# Mutating a minibinder against a phosphohydrolase

The target, a phosphohydrolase from Alphaproteobacteria: MRIPNIMHDGSVINLAALRADQIDFAHMASSLSKIARFCGRHHDAAVSVAQHSVMGADALFSETGDGVLAGYFLLHDGHEYLLGDVSRPAALMIAWMAEACLAERGADPAAVKGAVKEGIDRAKAAIDAVILQAAGLPALARMPAYRRQVAQMDERMCAAEGRALYPTAGPIPLVQTSLPPPKLTGAIRGWGAMKAEEAFAERLDRYLGIVTR

The starting minibinder, 67 residues long: MSKKYKKILKEYLEGKIKDDDESIVISKLIKDLVKNSSEITEEEIKEMLKEYPGLFRYVMRRIREKK

Backbone model:
């Protein structure tokens, strides 16, 4: 299978055969600093995926003292520098329409239910595995407590971002959580892309020893 | 000291440490290596963590920050 992807220098790689030596953490920091949370659908300055990753990693470190765990959070959306952000509404719309289309063509509904979501999850996981290999870290599947803590912080960050970016009402139903708010080191206010890129790059070094400069 | 940590890491890699213990074992290993850094050489830590250079880099950073 060939899935061409243009890289920061104009070279083309095959995402279907991605290798660890093709991961560029400097380009990841640059790319993630320009991808907006919530597709930028709010009035304030954008909160980038890089800012999200930095703030959640720092919160995990503040709460646990565990820099490796913070490093896993820092990288958990790293696949987006290659795939872009596939929003939850976009994934749900695509899955609904694709499954309806296949059912109209005679596919067994039980056989196709959830297949598109699973495909999206598999694509992310395949790239995540290569990113973690490039970072010299164990696969997250071997670290179930870390996997759980990363997933929980991501949910907590999403809720905190929702409250910061949509402040005119109480809890926003689509970003609600029963989990406690993250122990943030600063307010969630959009950083410029350069600040977010620099912060992400600095945490790559601080938490993971990855030097990009 | 290094023989103890090699055994822990070997058991982890062989799947003998199960459930949530894996994350706890790795976290404890890192803390112990940093705490006892005067009793183990950089080369011994590098060999012990040779499959996970990211963990090696983090341990060495923590040791340098300690002085």
């Amino acid at each position: 299978m060939r899935i061409p992807n243009i890289m920061h220098d104009g070279s083309v790689i095959n995402l279907a055969a991605l290798r660890a030596d093709q991961i560029d953490f400097a380009h990841m920091a640059s790319s993630l600093s320009k991808i907006a949370r919530f597709c930028g659908r709010h009035h304030d300055a954008a909160v980038s995926v890089a800012q999200h990753s930095v703030m959640g990693a720092d919160a995990l470190f503040s709460e646990t003292g565990d820099g490796v765990l913070a490093g896993y959070f820092l990288l958990h959306d790293g696949h987006e520098y290659l795939l872009g952000d596939v929003s939850r509404p976009a994934a749900l719309m695509i899955a609904w329409m694709a499954e309806a289309c296949l059912a109209e063509r005679g596919a067994d509904p039980a056989a196709v239910k959830g297949a598109v979501k699973e495909g999206i999850d598999r694509a992310k996981a395949a790239i995540d595995a290569v990113i973690l290999q490039a970072a010299g870290l164990p696969a997250l599947a071997r670290m179930p407590a870390y996997r759980r803590q990363v997933a929980q912080m991501d949910e907590r960050m999403c809720a905190a971002e929702g409250r910061a970016l949509y402040p005119t009402a109480g809890p926003i139903p689509l970003v609600q959580t029963s989990l406690p708010p993250p122990k943030l080191t600063g307010a969630i206010r959009g950083w410029g892309a350069m600040k977010a890129e620099e912060a992400f790059a600095e945490r790559l070094d601080r938490y993971l020893g990855i030097v990009t400069r | 000291m290094s023989k103890k940590y090699k055994k822990i890491l070997k058991e982890y890699l062989e799947g003998k440490i199960k459930d949530d213990d894996e994350s706890i074992v790795i976290s404890k290993l890192i803390k112990d290596l940093v705490k006892n850094s005067s009793e183990i050489t950089e080369e011994e830590i590098k060999e012990m963590l040779k499959e996970y250079p990211g963990l090696f880099r983090y341990v060495m950073r923590r040791i340098r920050e300690k002085k």

The site spanned three stretches of the target, around Val68, from Ala135 to Tyr146, and from Asp205 to Gly209. It offered nonpolar side chains, exposed backbone and some charged groups, which the binder met mainly with helices 2 and 4.

All structures and binding outcomes here came from computation, and none was measured. Each candidate was made from the best design so far, the incumbent, and compared with it.

## Candidate 1: R61V

R61V was predicted to leave binding about the same. In binder helix 4, Arg61 had formed a salt bridge with target Asp205 and a hydrogen bond to the backbone of target Arg206. Valine could make neither and only grazed that patch, so these bonds appeared dispensable in this setting. The starting design remained the incumbent.

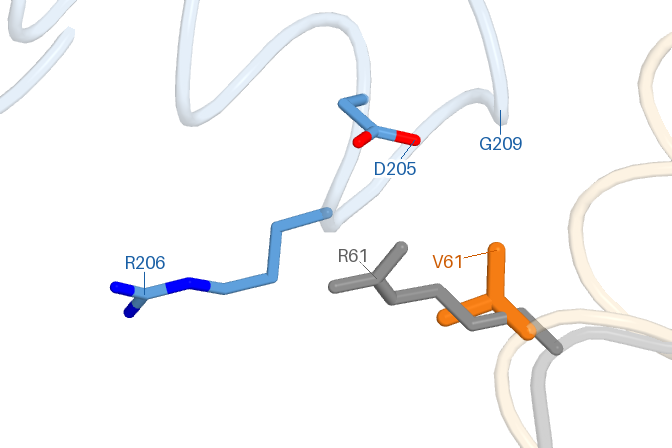
R61V near target Asp205, Arg206 and Gly209, with the old side chain gray, the new one orange and target residues blue. These views use one predicted model apiece and draw its polar contacts as dashes; a bond that most other predictions lack is treated as absent in the text.

## Candidate 2: S23L

S23L was predicted to impair binding and was dropped. The binder's Ser23, in helix 2, had hydrogen-bonded to the backbone of target Ala145 and Tyr146. Leucine lost those bonds and rested against target Tyr146 and Gln149. Despite new contacts elsewhere, the result suggested that a small hydroxyl suited this exposed backbone better than nonpolar bulk.

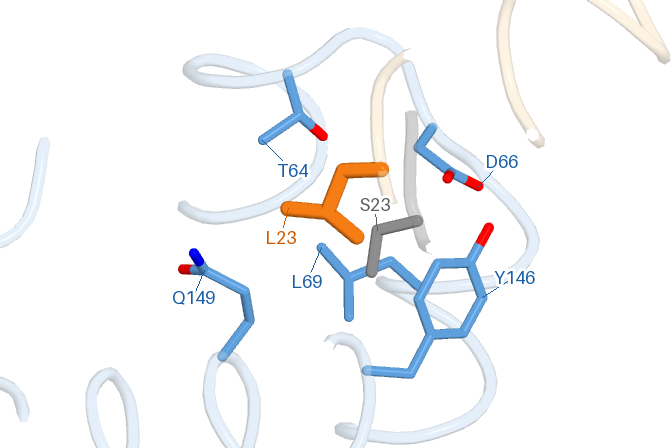
S23L, with the old binder laid onto the new pose, near target Asp66, Tyr146 and Gln149.

## Candidate 3: E22K and Y52W

Together, E22K and Y52W made little difference to predicted binding, and neither was kept. In binder helix 2, lysine gave up Glu22's contact with target Arg142. At loop position 52, tryptophan preserved tyrosine's packing on target Leu137 and Pro138 but lost its hydrogen bond to Arg142. These Arg142 contacts therefore seemed to contribute little.

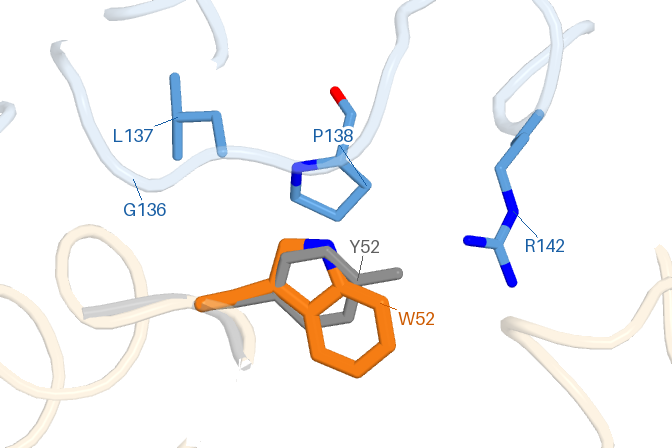
Y52W beside target Gly136, Leu137, Pro138 and Arg142.

## Candidate 4: E22P and I26V

E22P with I26V was predicted to improve binding, giving a new incumbent. Proline only brushed target Arg142, Met143 and Pro144, while valine kept isoleucine's contact with Met143. Binder Leu13 also gained packing on target Pro138. Proline may have stiffened the start of helix 2, or the smaller valine may have eased the fit, but their contributions could not be separated.

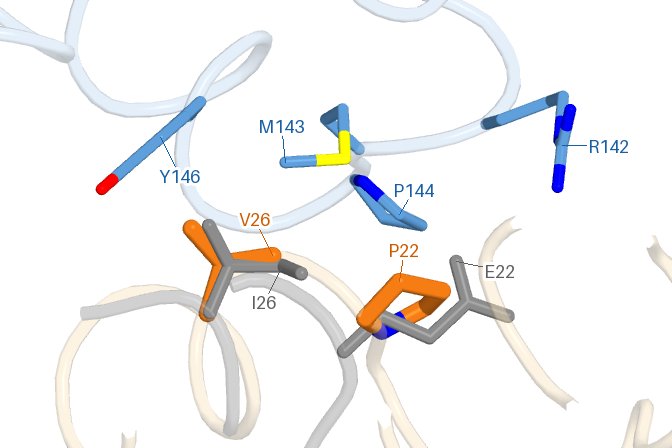
E22P and I26V near target Arg142, Met143, Pro144 and Tyr146.

## Candidate 5: L55I

The model predicted that L55I would improve binding, and it was carried forward. In binder helix 4, Leu55 had touched target Val68, Leu137 and Pro138. Isoleucine packed only on Pro138, while binder Ile30 now reached Val68. Since the two side chains are equal in size, the different branching may have let the helices settle better on this nonpolar patch.

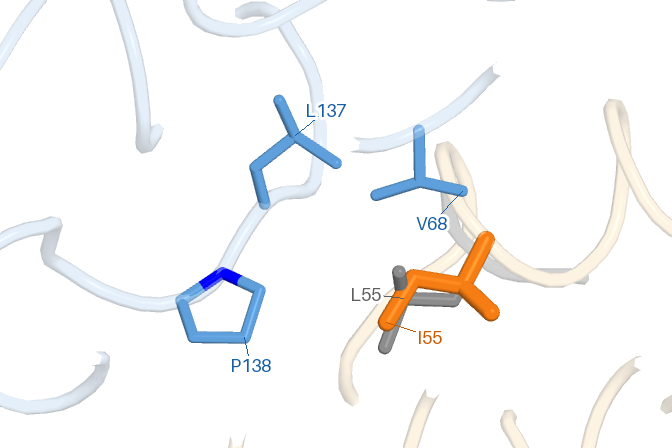
L55I facing target Val68, Leu137 and Pro138.

## Candidate 6: I17R

With I17R, predicted binding stayed about level, so the incumbent stood. Neither isoleucine nor arginine at this binder loop position held a contact with the target, leaving the added charge no evident partner.

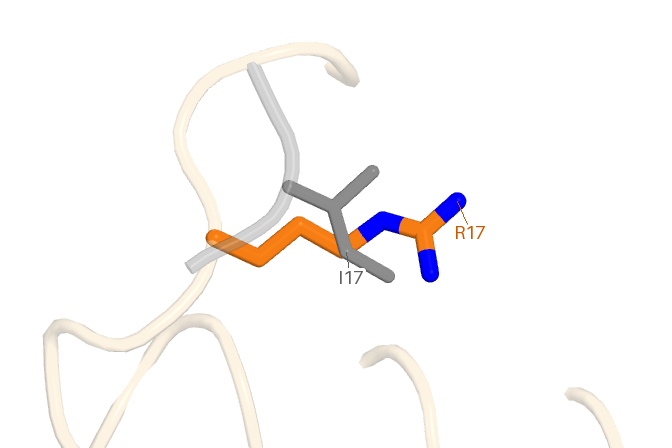
I17R, with no target residue close enough to be drawn.

## Candidate 7: R61A

R61A was predicted to impair binding severely and was discarded. Alanine lost all of Arg61's contacts with target Asp205 and Arg206. Valine had also lacked the salt bridge, so that loss alone was an incomplete explanation. The position may need enough bulk to reach the target, although the two mutations were tested in different incumbents.

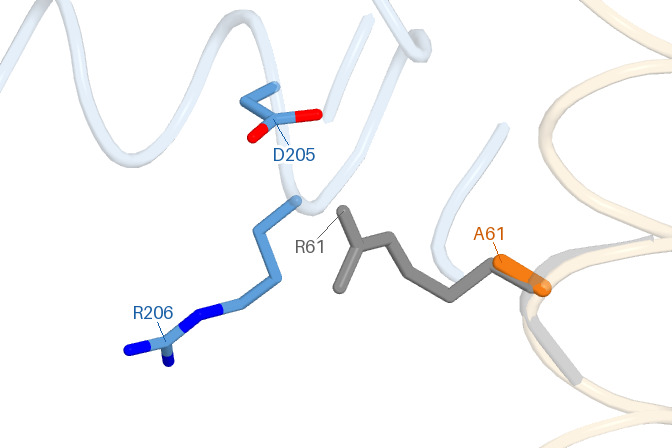
R61A opposite target Asp205 and Arg206.

## Candidate 8: D21N

For D21N, the prediction was impaired binding, and aspartate was retained. In the binder loop before helix 2, Asp21 had lain against target Pro144 and Ala145 and hydrogen-bonded to the Ala145 backbone. Asparagine only skimmed target Ala145 and Gln149, and binder Ser23 lost its backbone bonds to Met143 and Ala145. The carboxylate, a stronger hydrogen-bond acceptor than an amide, probably anchored this segment.

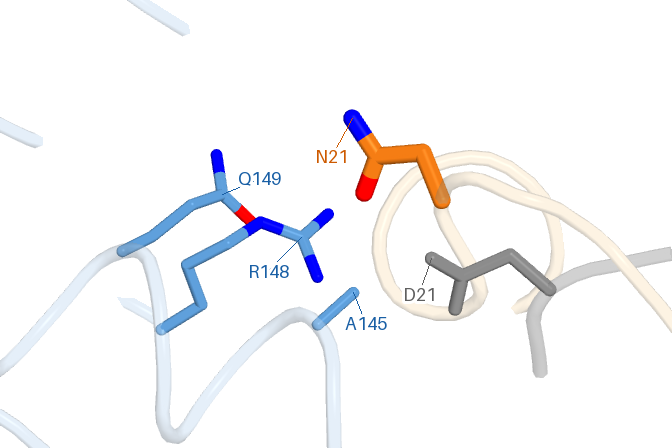
D21N, with the old binder laid onto the new pose, near target Ala145, Arg148 and Gln149.

## Candidate 9: E14D

E14D left predicted binding essentially unchanged and was not adopted. Both acids, in binder helix 1, made only glancing contact with target Arg142, so shortening the side chain had little to disturb.

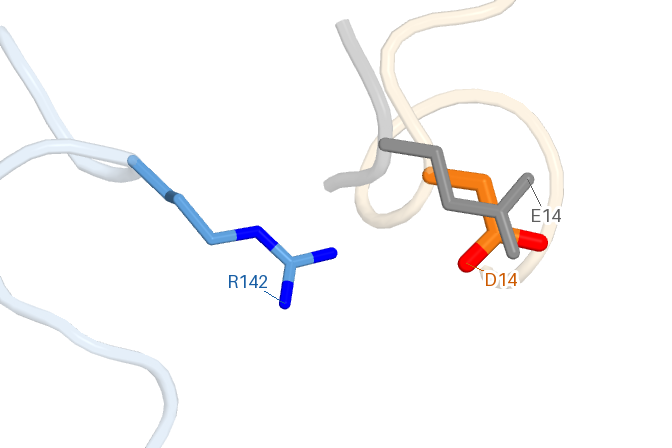
E14D near target Arg142.

## Candidate 10: I30H

I30H was predicted to improve binding and joined the incumbent. In binder helix 2, Ile30 had packed on target Val68. Histidine kept that contact while also touching and hydrogen-bonding to target Asp66. Nearby, binder Ser27 gained a hydrogen bond to Asp66 and packing on Tyr146, and binder Lys31 bonded to the target's Thr64 backbone. A ring that can both pack and donate a hydrogen bond apparently suited this border between nonpolar and acidic surface.

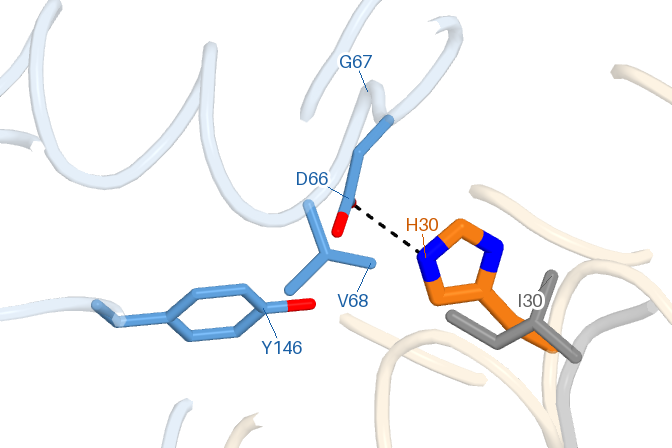
I30H among target Asp66, Gly67, Val68 and Tyr146.

## Candidate 11: K28L

K28L was set aside because it was predicted to impair binding. Neither residue at this helix 2 position made steady contact with the target, but neighboring Ser27 lost its packing on target Tyr146. The effect was presumably indirect, and the contacts did not reveal how it arose.

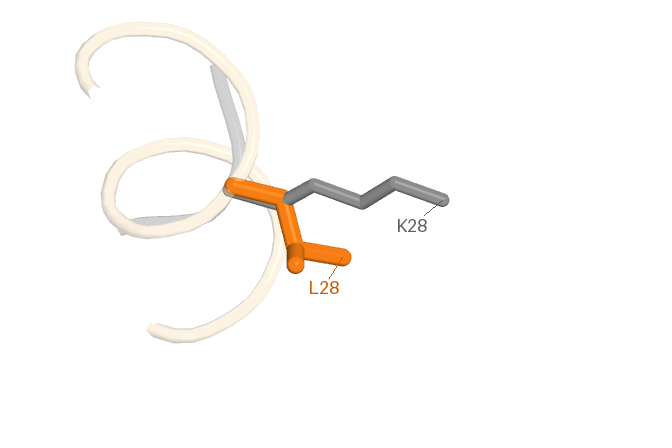
K28L, with no target residue close enough to be drawn.

## Candidate 12: D21I and I55F

Combining D21I and I55F was predicted to impair binding sharply, and both were rejected. The complex could not be modelled reliably, so the new contacts were unknown. Isoleucine removed the carboxylate that had bonded to target Ala145, while phenylalanine may have crowded the spot where binder Ile55 now met target Val68 and Pro138. Either could have been responsible.

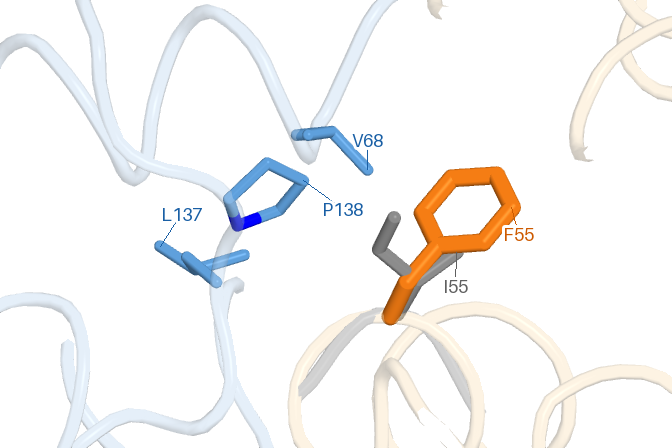
I55F beside target Val68, Leu137 and Pro138.

## Candidate 13: K31E and Y58P

K31E plus Y58P was predicted to impair binding greatly, and the incumbent stayed. Binder Lys31 had bonded to the target's Thr64 backbone and touched Asp66, whereas glutamate, possibly repelled by that acid, held no contact. Binder Tyr58 had bonded to the target's Gly67 backbone and packed on Gly67, Val68 and Tyr207. Proline touched only target Leu208 and may have distorted helix 4. The binder shifted, and its Asp21 lost contact too, but neither mutation could be blamed alone.

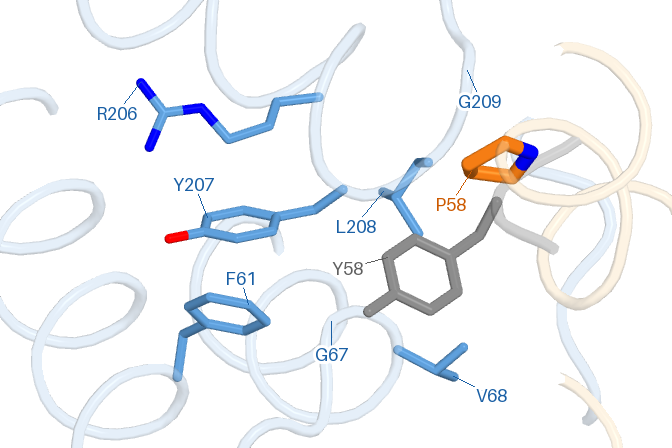
Y58P near target Gly67, Val68, Tyr207 and Leu208.

## Candidate 14: I17R

Repeated on the newer incumbent, I17R again had no clear effect on predicted binding and was left out. This binder loop position still made no steady contact with either side chain.

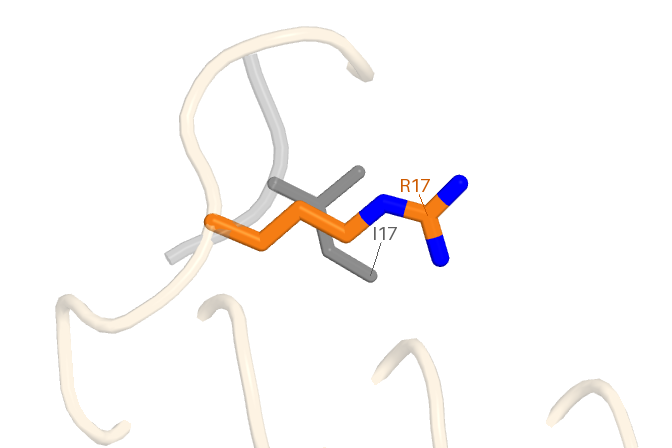
I17R, with no target residue near enough to appear.

## Candidate 15: I40F and R62K

The pair I40F and R62K was predicted to bind about as well as the incumbent, which was retained. Binder loop position 40 stayed off the interface. In helix 4, lysine grazed target Phe61 just as arginine had. Binder Arg61 lost its packing on target Asp205 at no apparent cost.

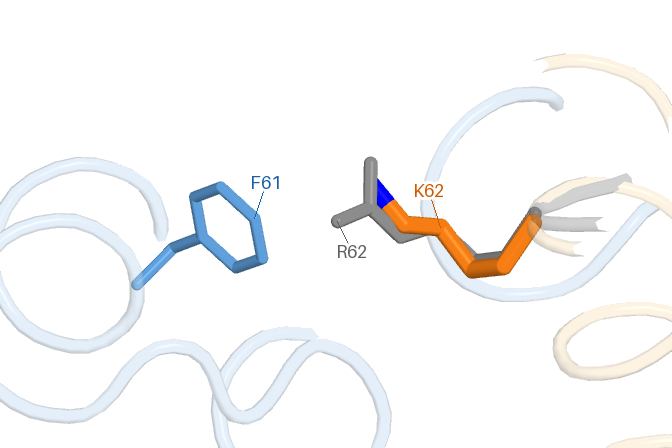
R62K near target Phe61.

## Candidate 16: D21I and Y52T

D21I with Y52T was predicted to impair binding heavily, and neither was kept. No trustworthy placement of the binder emerged. The pair removed both the carboxylate that bonded to target Ala145 and the ring that covered target Gly136, Leu137 and Pro138, so the loss could not be assigned to one mutation.

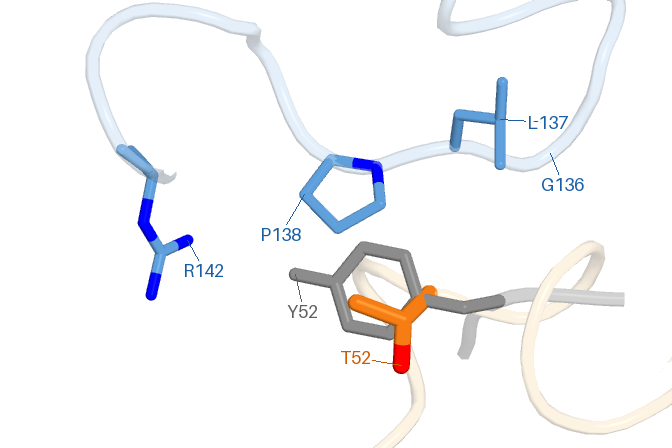
Y52T near target Gly136, Leu137, Pro138 and Arg142.

## Candidate 17: Y52F

Y52F was predicted to impair binding drastically and was not taken up. Binder Tyr52 had packed on target Gly136, Leu137 and Pro138, but with phenylalanine the model found no dependable arrangement. The contacts did not explain this: only a hydroxyl was removed, it had no steady hydrogen bond to the target in this incumbent, and tryptophan had been tolerated earlier alongside E22K.

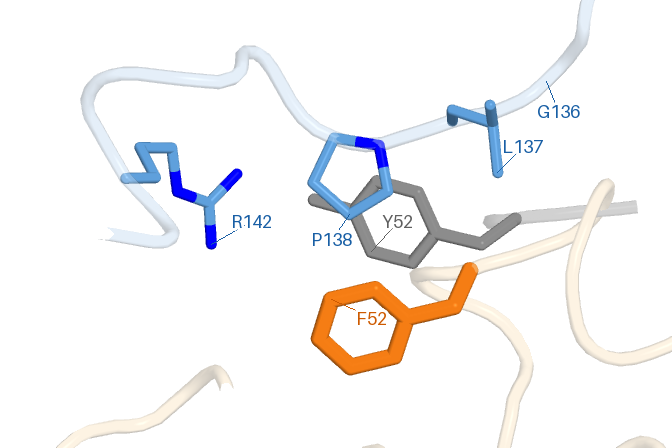
Y52F near target Gly136, Leu137, Pro138 and Arg142.

## The final design

Candidate 10 was the best overall, carrying E22P, I26V, I30H and L55I. It was predicted to bind far better than the starting design, and its interface was modelled with confidence.

Its sequence: MSKKYKKILKEYLEGKIKDDDPSIVVSKLHKDLVKNSSEITEEEIKEMLKEYPGIFRYVMRRIREKK

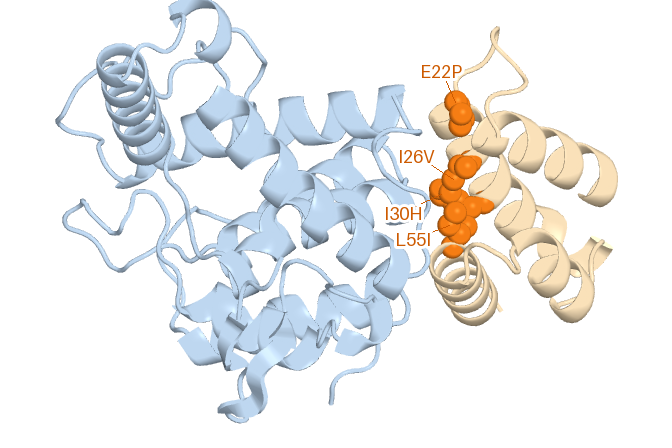
The whole final complex, with the target pale blue, the binder pale orange and side chains that differ from the start as orange spheres.

## What this target wants from a binder

The predictions favored polar anchors around a compact nonpolar center. Against the target backbone from Met143 to Tyr146, they preferred aspartate at binder position 21 and serine at 23. Beside target Asp66, they favored histidine at 30, supported by binder Ser27 and Lys31. In the center, isoleucine at 55 suited target Val68 and Pro138, while valine at 26 met Met143 and was favored together with proline at 22.

Binder Tyr52 covered target Gly136 to Pro138, and Tyr58 lay against Gly67, Val68 and Tyr207. Binder Pro53, Gly54 and Arg57 also contacted the target but were never varied. Position 61 appeared to need reach toward target Asp205, as arginine provided. Changes at binder positions 14, 17, 40 and 62 mattered little.

The predictions argued against asparagine at 21, leucine at 23 or 28, phenylalanine at 52 and alanine at 61. Isoleucine at 21, glutamate at 31, threonine at 52, phenylalanine at 55 and proline at 58 also warranted caution, although each was tested only as part of a pair.